# Designing a minibinder against a Deinococcus NUDIX protein

The target was a NUDIX domain-containing protein from Deinococcus, possibly one domain of a longer chain.

Target sequence: MGAVGLVLNGRGELLLQRLAGRDVWAVPGGLCELGEPPLEAMRREVREETGLEVGGAELLDLLTTGYRQLSNGDEAYFYTAVYLVTDWHGTPVPDGVEGVEVAFFGPDNLPLMRGQPGAWAAEWLRTRGPLPASARP

The starting binder had 81 residues: MSLPPSREERKESRREFKEEYEEVEDRYIKLYKAGEISNFYVDMFAYPSKEDPNIIEVEIVFNADGVETSEVYRVPRKRKQ

Predicted structure:
Amino acid sequence: MGAVGLVLNGRGELLLQRLAGRDVWAVPGGLCELGEPPLEAMRREVREETGLEVGGAELLDLLTTGYRQLSNGDEAYFYTAVYLVTDWHGTPVPDGVEGVEVAFFGPDNLPLMRGQPGAWAAEWLRTRGPLPASARP
Amino acid sequence: MSLPPSREERKESRREFKEEYEEVEDRYIKLYKAGEISNFYVDMFAYPSKEDPNIIEVEIVFNADGVETSEVYRVPRKRKQ
């Protein structure tokens, strides 16, 4: 299971990280550890990748690739939890290993996005309603 | 039955197939920039092999305009503490 955090600034711009050696950007996030709740995984990954401390967050959606029967005989749905980060602190700094740049992007200037969470976040940013007052520092 | 791969094992497997993942991604970026597809994404999953608990299967999943395909790679499971 994965978890990603949508971090918005006061202008409603989305925080993204540029992947090393590429012109492709990703929403901060990653995989849950065994037994780790997706909210805690999102907080940990956002801190690791951007240096930000996440306070509050709201679950927006659970993305899925659908039902899979794995080659190991297990049956699973692969999920990614998408959180709106409603409270965060710090100044974004890339981790310098996987992500080499961090920046905020508005809906009209979104770069190419990696993965299903990136595609979802791009569409959400373009079509979402008013920004909640608590969604920024 | 084998245990699910740890977060660190999944990250290791993803790094090992970074070039394969990026080759697929670049192919789809090219199609997207040429206007041949409207939307795409590429994802990667790692899970233990049923036939051999010492093997991790890495699946690169790609979707273009709702059409999904995947490629599966098999790697030895690396022992950690």

The target site combined arginines (R22, R68, R114), glutamates (E33, E45, E48), hydrophobic side chains (V24, L31, L70, F78, L112) and the stretch from G115 to A119. The binder faced it with its first helix and a sheet.

All structures and all effects of sequence changes were inferred by computation, not measured. Each trial modified the best design so far, called the reference, and was compared with it. Substitutions always refer to the binder.

## Trial 1: R10F/E68R/V75A

R10F/E68R/V75A was predicted to be neutral and was not kept. Binder F10 still packed against target L31 but lacked arginine's hydrogen bond to the target C32 backbone. Reversing the charge at binder position 68 removed a salt bridge to target R68, while position 75 made no steady contact. The pose shifted and binder E57 paired with that arginine instead, possibly compensating.

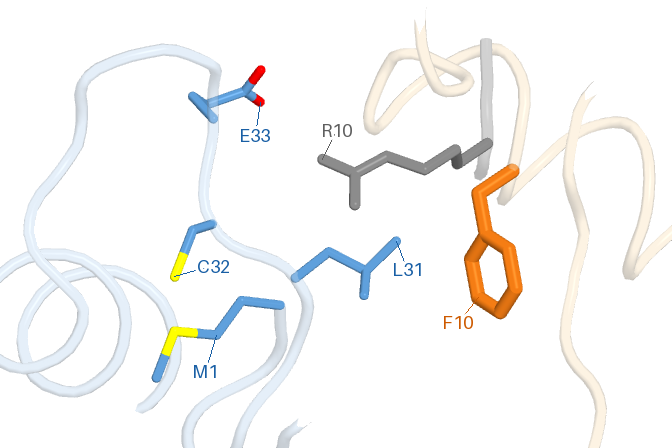
R10F near target L31, C32 and E33, with the old side chain in gray, the new one in orange and target residues in blue. Here and below, any dashes link polar atoms that lie close in one sampled model; the text goes by what most predictions agree on, which may be fewer bonds.

## Trial 2: E25R/F45Y

E25R/F45Y underperformed in silico, and the complex could not be modelled confidently. Binder E25 had formed salt bridges with target R22 and R114, which an arginine would probably repel. Binder F45 had rested on target T65 and F78, where an added hydroxyl might also fit poorly.

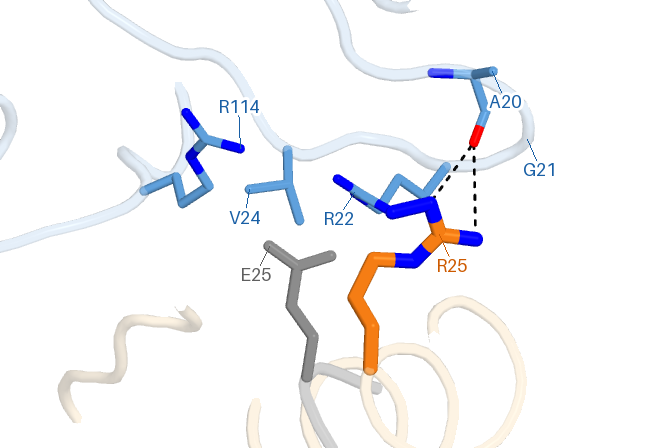
E25R beside target R22, V24 and R114.

## Trial 3: R10F/E22F

R10F/E22F was predicted to be deleterious and gave no reliable pose. Phenylalanine could not replace the salt bridges from binder E22 to target R22 and R114. Since R10F had been tolerated in trial 1, suspicion fell on E22F, although the accompanying substitutions differed.

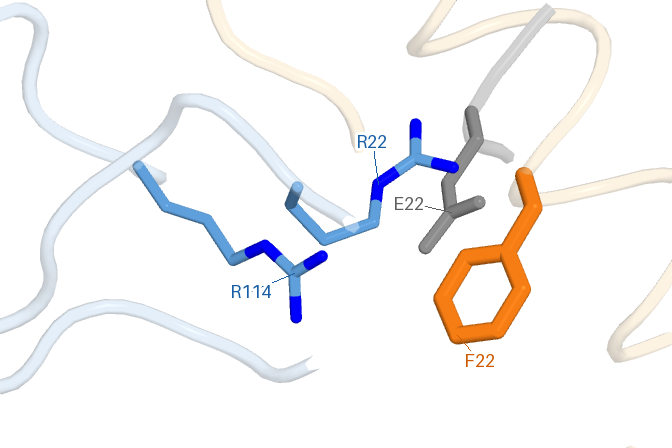
E22F with target R22 and R114.

## Trial 4: P4Y/Y41W/N63V

P4Y/Y41W/N63V was predicted to strengthen binding and became the reference. In the binder's first strand, Y41 had lain against target G115 and Q116; the larger tryptophan also reached target T65 and A119. Binder positions 4 and 63 made no steady contact before or after. Broader packing was a plausible explanation, though the three substitutions were not separated.

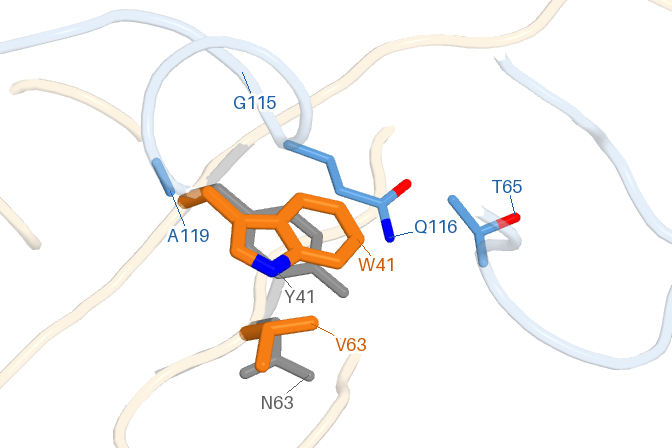
Y41W and N63V with target T65, G115, Q116 and A119.

## Trial 5: E23K/W41Y/K50A

E23K/W41Y/K50A performed about as well as the reference in silico and was set aside. Binder Y41 lost contact with target T65 but hydrogen-bonded to target Q116. Binder loop residue K50 had only grazed target N72, whereas alanine packed against both it and target L70. Position 23 stayed off the interface. Gains and losses may have cancelled.

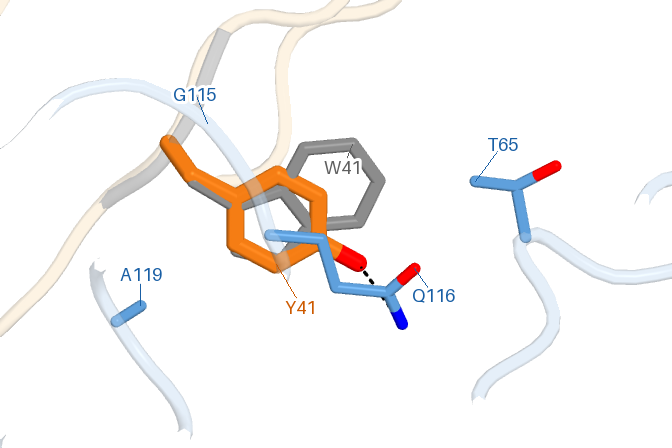
W41Y beside target T65, G115, Q116 and A119.

## Trial 6: Y32E/E59D

Y32E/E59D was predicted to weaken binding. Binder Y32 had packed against target L112, which glutamate scarcely reached. The shorter binder D59 kept the salt bridge to target R68 but no longer packed against it. Either loss of packing could have mattered.

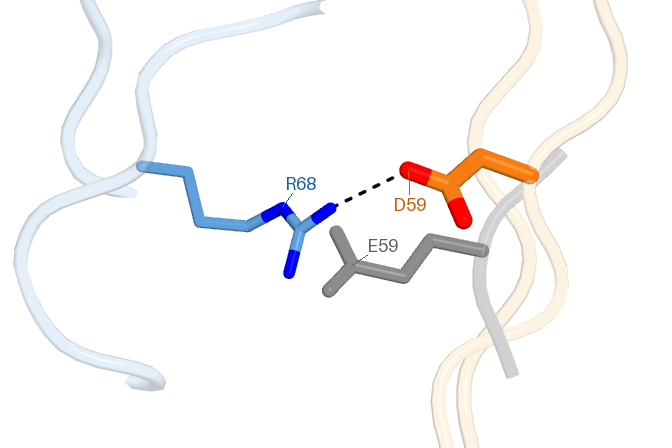
E59D next to target R68.

## Trial 7: Y21F/K50A

Y21F/K50A outperformed the reference in silico by a wide margin and replaced it. Binder F21 packed against target R114, as tyrosine had, while position 50 went from brushing target N72 to having no steady contact. These contacts did not explain so large a gain. Removing a hydroxyl and a flexible charged chain may have reduced the cost of displacing water at the interface.

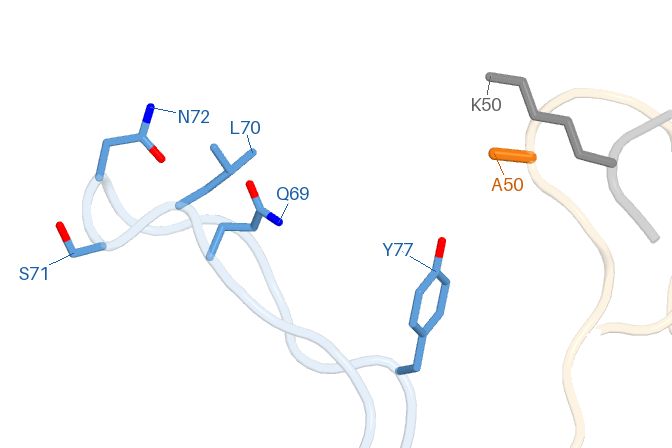
K50A near the target segment Q69 to N72 and target Y77.

## Trial 8: E22N

E22N was predicted to be neutral, so glutamate stayed. Binder N22 still packed against target R22 but gave up the salt bridges to target R22 and R114. The charge here therefore appeared dispensable, suggesting that any harm from E22F came from its bulk or hydrophobicity.

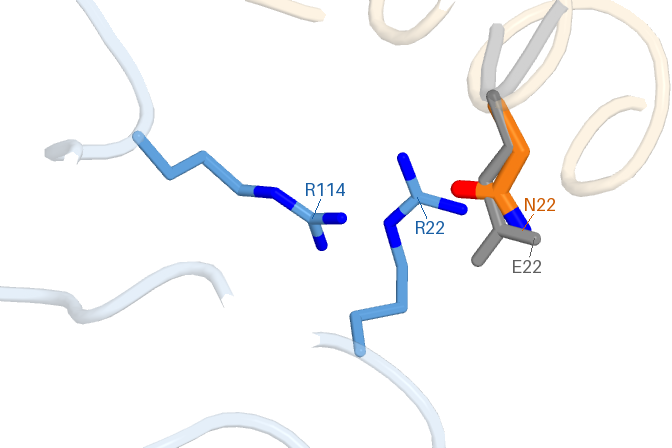
E22N with target R22 and R114.

## Trial 9: L3K/K33R/W41Y

Weaker binding was predicted for L3K/K33R/W41Y. Binder position 3 remained off the interface, and position 33 still only skimmed target L112. Binder Y41 touched the same target residues as tryptophan (G115, Q116 and A119), but neighboring V42 lost its backbone hydrogen bond to target G115. Tryptophan may have helped hold the strand in place, although W41Y had been tolerated in trial 5.

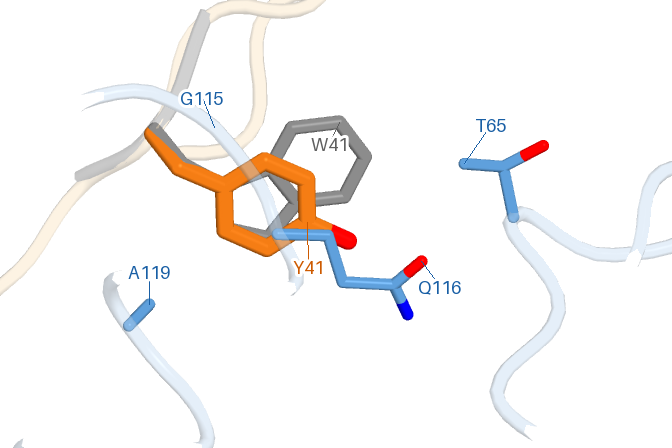
W41Y near target T65, G115, Q116 and A119.

## Trial 10: I29M/F45I/E59F

I29M/F45I/E59F underperformed in silico. Binder M29 added target V24 to the existing contact with target L112, binder F59 gained packing on target R68, and binder Y47 hydrogen-bonded to the target G66 backbone. Binder I45 still met target T65 and F78, perhaps less snugly than a flat ring. The contacts did not account for the decline, and a broader footprint was no guarantee of improvement.

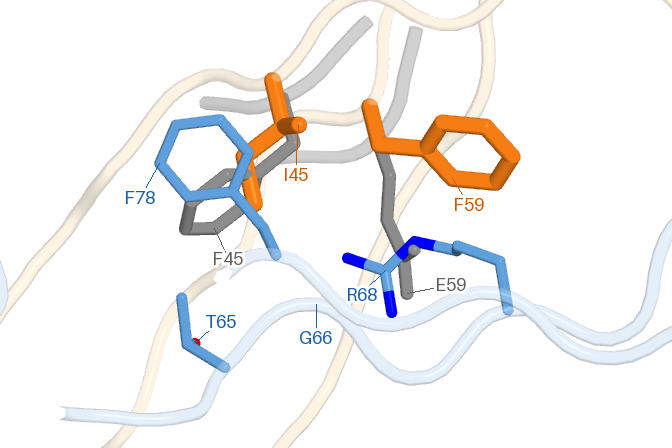
F45I and E59F with target T65, G66, R68 and F78.

## Trial 11: F21M/D26A/A46V

F21M/D26A/A46V was predicted to be strongly deleterious, with no dependable pose. It removed both the binder ring lying on target R114 and the salt bridge from binder D26 to target R22. Binder A46 had made no steady contact, though valine might have disturbed the binder's own packing. The cause remained unresolved.

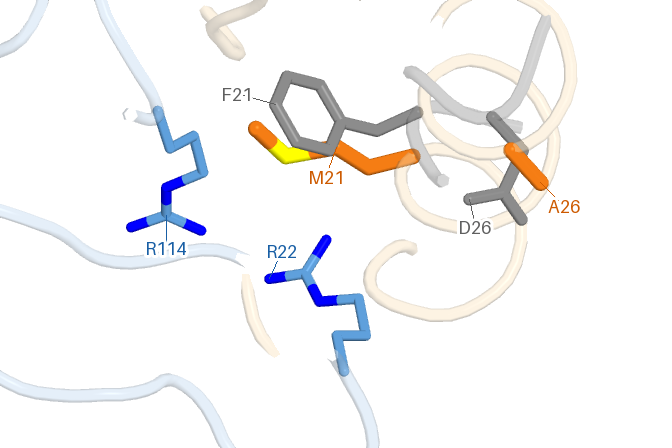
F21M and D26A beside target R22 and R114.

## Trial 12: R14G/E25D/F45L

R14G/E25D/F45L fell far below the reference in silico and could not be placed confidently. Binder R14 had hardly touched target L31, but glycine tends to destabilize helices. Binder D25 retained the charge with less reach toward target R22 and R114, and L45 removed the ring facing target T65 and F78. Any of these could have contributed.

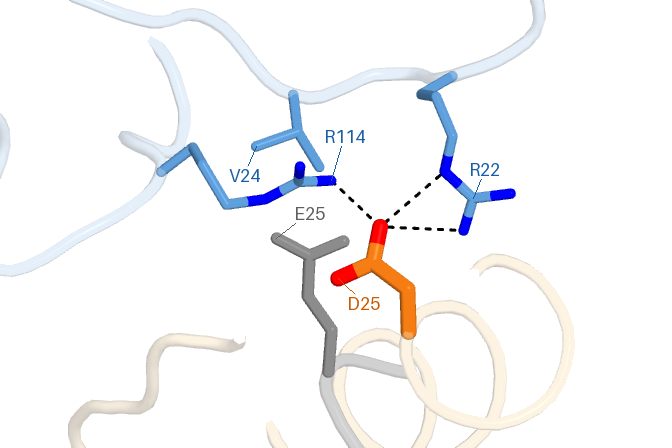
E25D near target R22, V24 and R114.

## Trial 13: F21W/V42I

F21W/V42I was predicted to weaken binding greatly. Binder W21 still packed against target R114, but the backbone hydrogen bond from binder position 42 to target G115 disappeared. Binder D43 also lost its packing on target G115 and its hydrogen bond to the target Q116 backbone. The added bulk may have pried the strand away, and new contacts with target L70, D74 and L112 did not compensate.

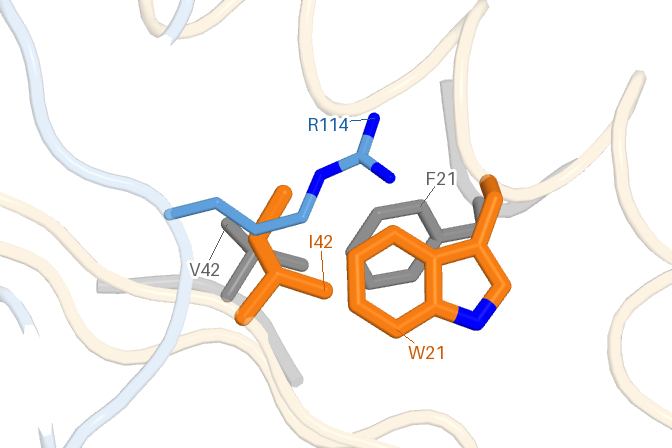
V42I and F21W with target R114.

## Trial 14: R14V/E22N/Y47H

The predicted effect of R14V/E22N/Y47H was deleterious. Binder V14 lost the marginal contact with target L31, N22 replaced its salt bridges with a hydrogen bond to target R114, and H47 packed on target F78 as tyrosine had. Binder K11 gained a salt bridge to target E98. Because E22N alone had been neutral, valine's poor helix propensity or the smaller ring at position 47 seemed likelier causes.

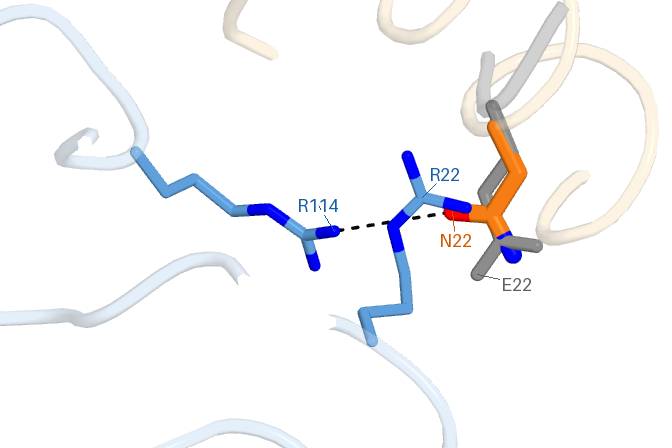
E22N beside target R22 and R114.

## Trial 15: R14L

R14L was predicted to be beneficial and was carried forward. Like arginine, binder L14 only grazed target L31, although binder V61 gained packing on target T65. Local contacts thus explained little. Leucine may have suited this position by shedding charge near a hydrophobic residue while favoring the helix, unlike glycine or valine.

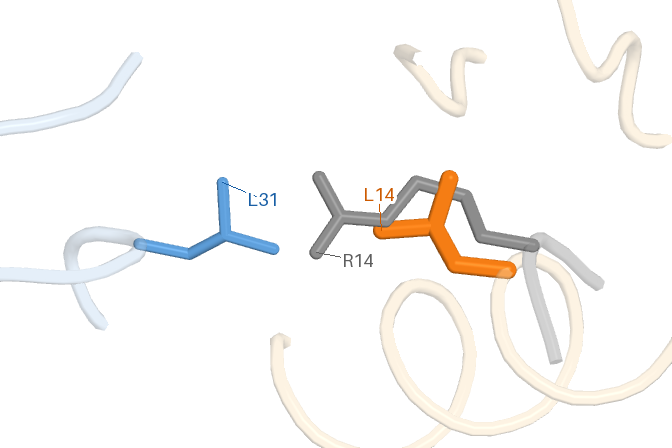
R14L next to target L31.

## Trial 16: E25A

E25A was predicted to weaken binding severely, and no confident pose remained. Alanine could neither pair with target R22 and R114 nor match glutamate's packing on target V24. This single substitution identified binder E25 as a likely anchor, consistent with the poor results of the variants carrying arginine or aspartate there.

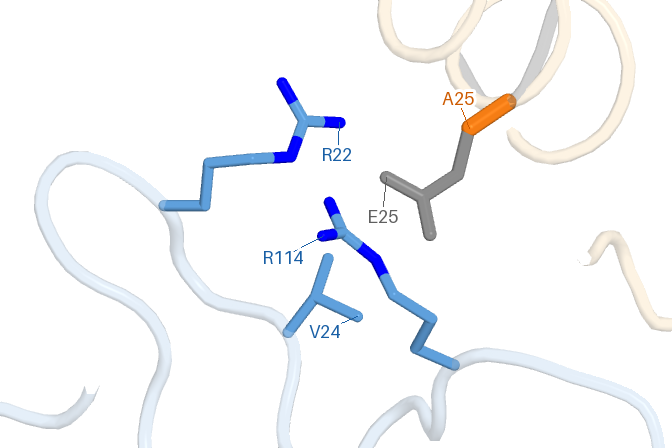
E25A laid onto the earlier design's pose, with target R22, V24 and R114.

## Trial 17: F21Y/F40V/A50K

F21Y/F40V/A50K underperformed sharply in silico, leaving the pose uncertain. It undid trial 7, restoring a hydroxyl near target R114 and a lysine where binder A50 now packed against target L70. Binder F40 had only brushed target A119, but earlier designs had docked with Y21 and K50, so F40V may have added damage, perhaps within the binder's fold.

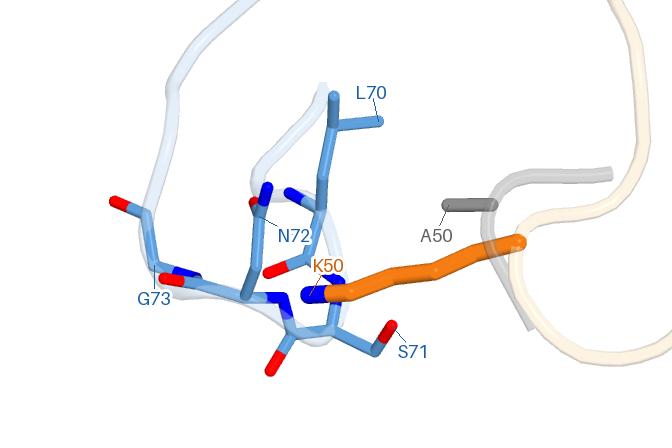
A50K laid onto the earlier design's pose, with target L70, S71, N72 and G73.

## Trial 18: W41Q/Y47D

A large loss of binding was predicted for W41Q/Y47D, which yielded no trustworthy pose. Binder W41 had covered target G115, Q116 and A119, and binder Y47 had packed against target R68. Smaller polar side chains probably could not replace these aromatic surfaces, even with aspartate's charge complementing the arginine.

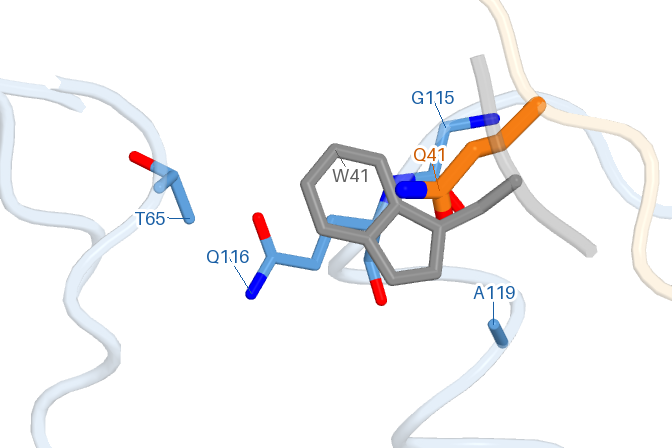
W41Q with target T65, G115, Q116 and A119.

## Trial 19: E51H

E51H was predicted to be neutral and was not adopted. Binder loop residue E51 had packed against target S71, which histidine touched only lightly, and binder R7 lost its salt bridge to target E48. Neither contact appeared essential.

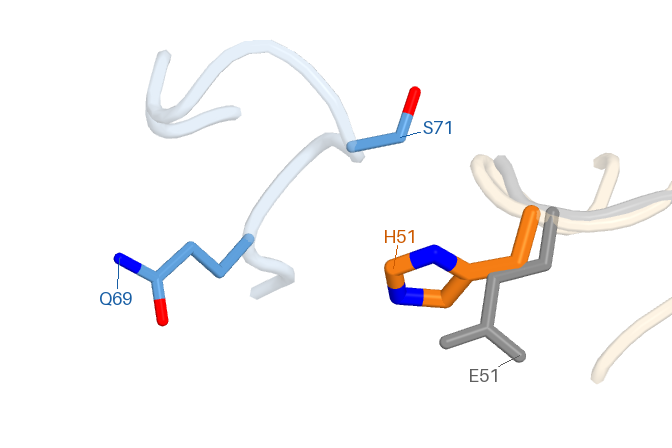
E51H near target Q69 and S71.

## What the predictions favored

The best design came from trial 15 and carried P4Y/R14L/Y21F/Y41W/K50A/N63V. It far outperformed the starting binder in silico, with a confidently modelled interface.

Final sequence: MSLYPSREERKESLREFKEEFEEVEDRYIKLYKAGEISNFWVDMFAYPSAEDPNIIEVEIVFVADGVETSEVYRVPRKRKQ

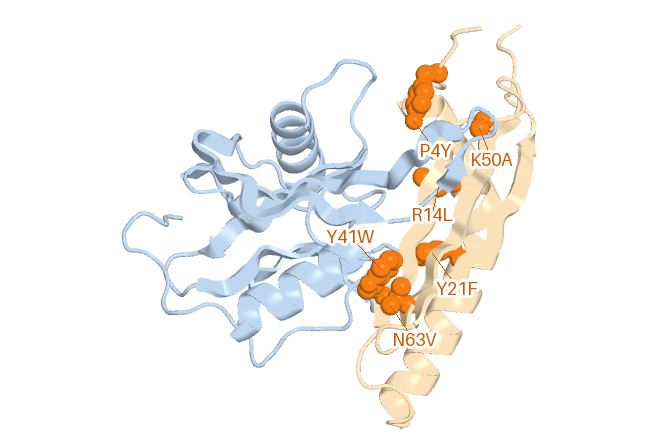
The final complex, with the target in pale blue, the binder in pale orange and side chains that differ from the start as orange spheres.

On the binder's helix, the predictions most clearly favored glutamate at position 25, reaching target R22 and R114. Binder E22 and D26 added salt bridges nearby, though asparagine sufficed at position 22. The preferred arrangement placed binder F21 on target R114, I29 and Y32 on target L112, and leucine at position 14. Binder R7 paired with the target's glutamates throughout the successful designs but was never varied.

On the binder's sheet, the predictions favored aromatics: W41 over target G115, Q116 and A119, F45 on target T65 and F78, and Y47 against target R68. The best design also kept hydrogen bonds from binder V42 and D43 to the target backbone at G115 and Q116, with a small alanine at loop position 50. Most of these preferences rested on combined substitutions and were less certain than those for E25 and L14.

The changes to avoid, according to the predictions, were shortening or reversing the charged side chain at binder position 25, replacing the interface aromatics with smaller or polar residues, and adding bulk that might lift the first strand off the target backbone.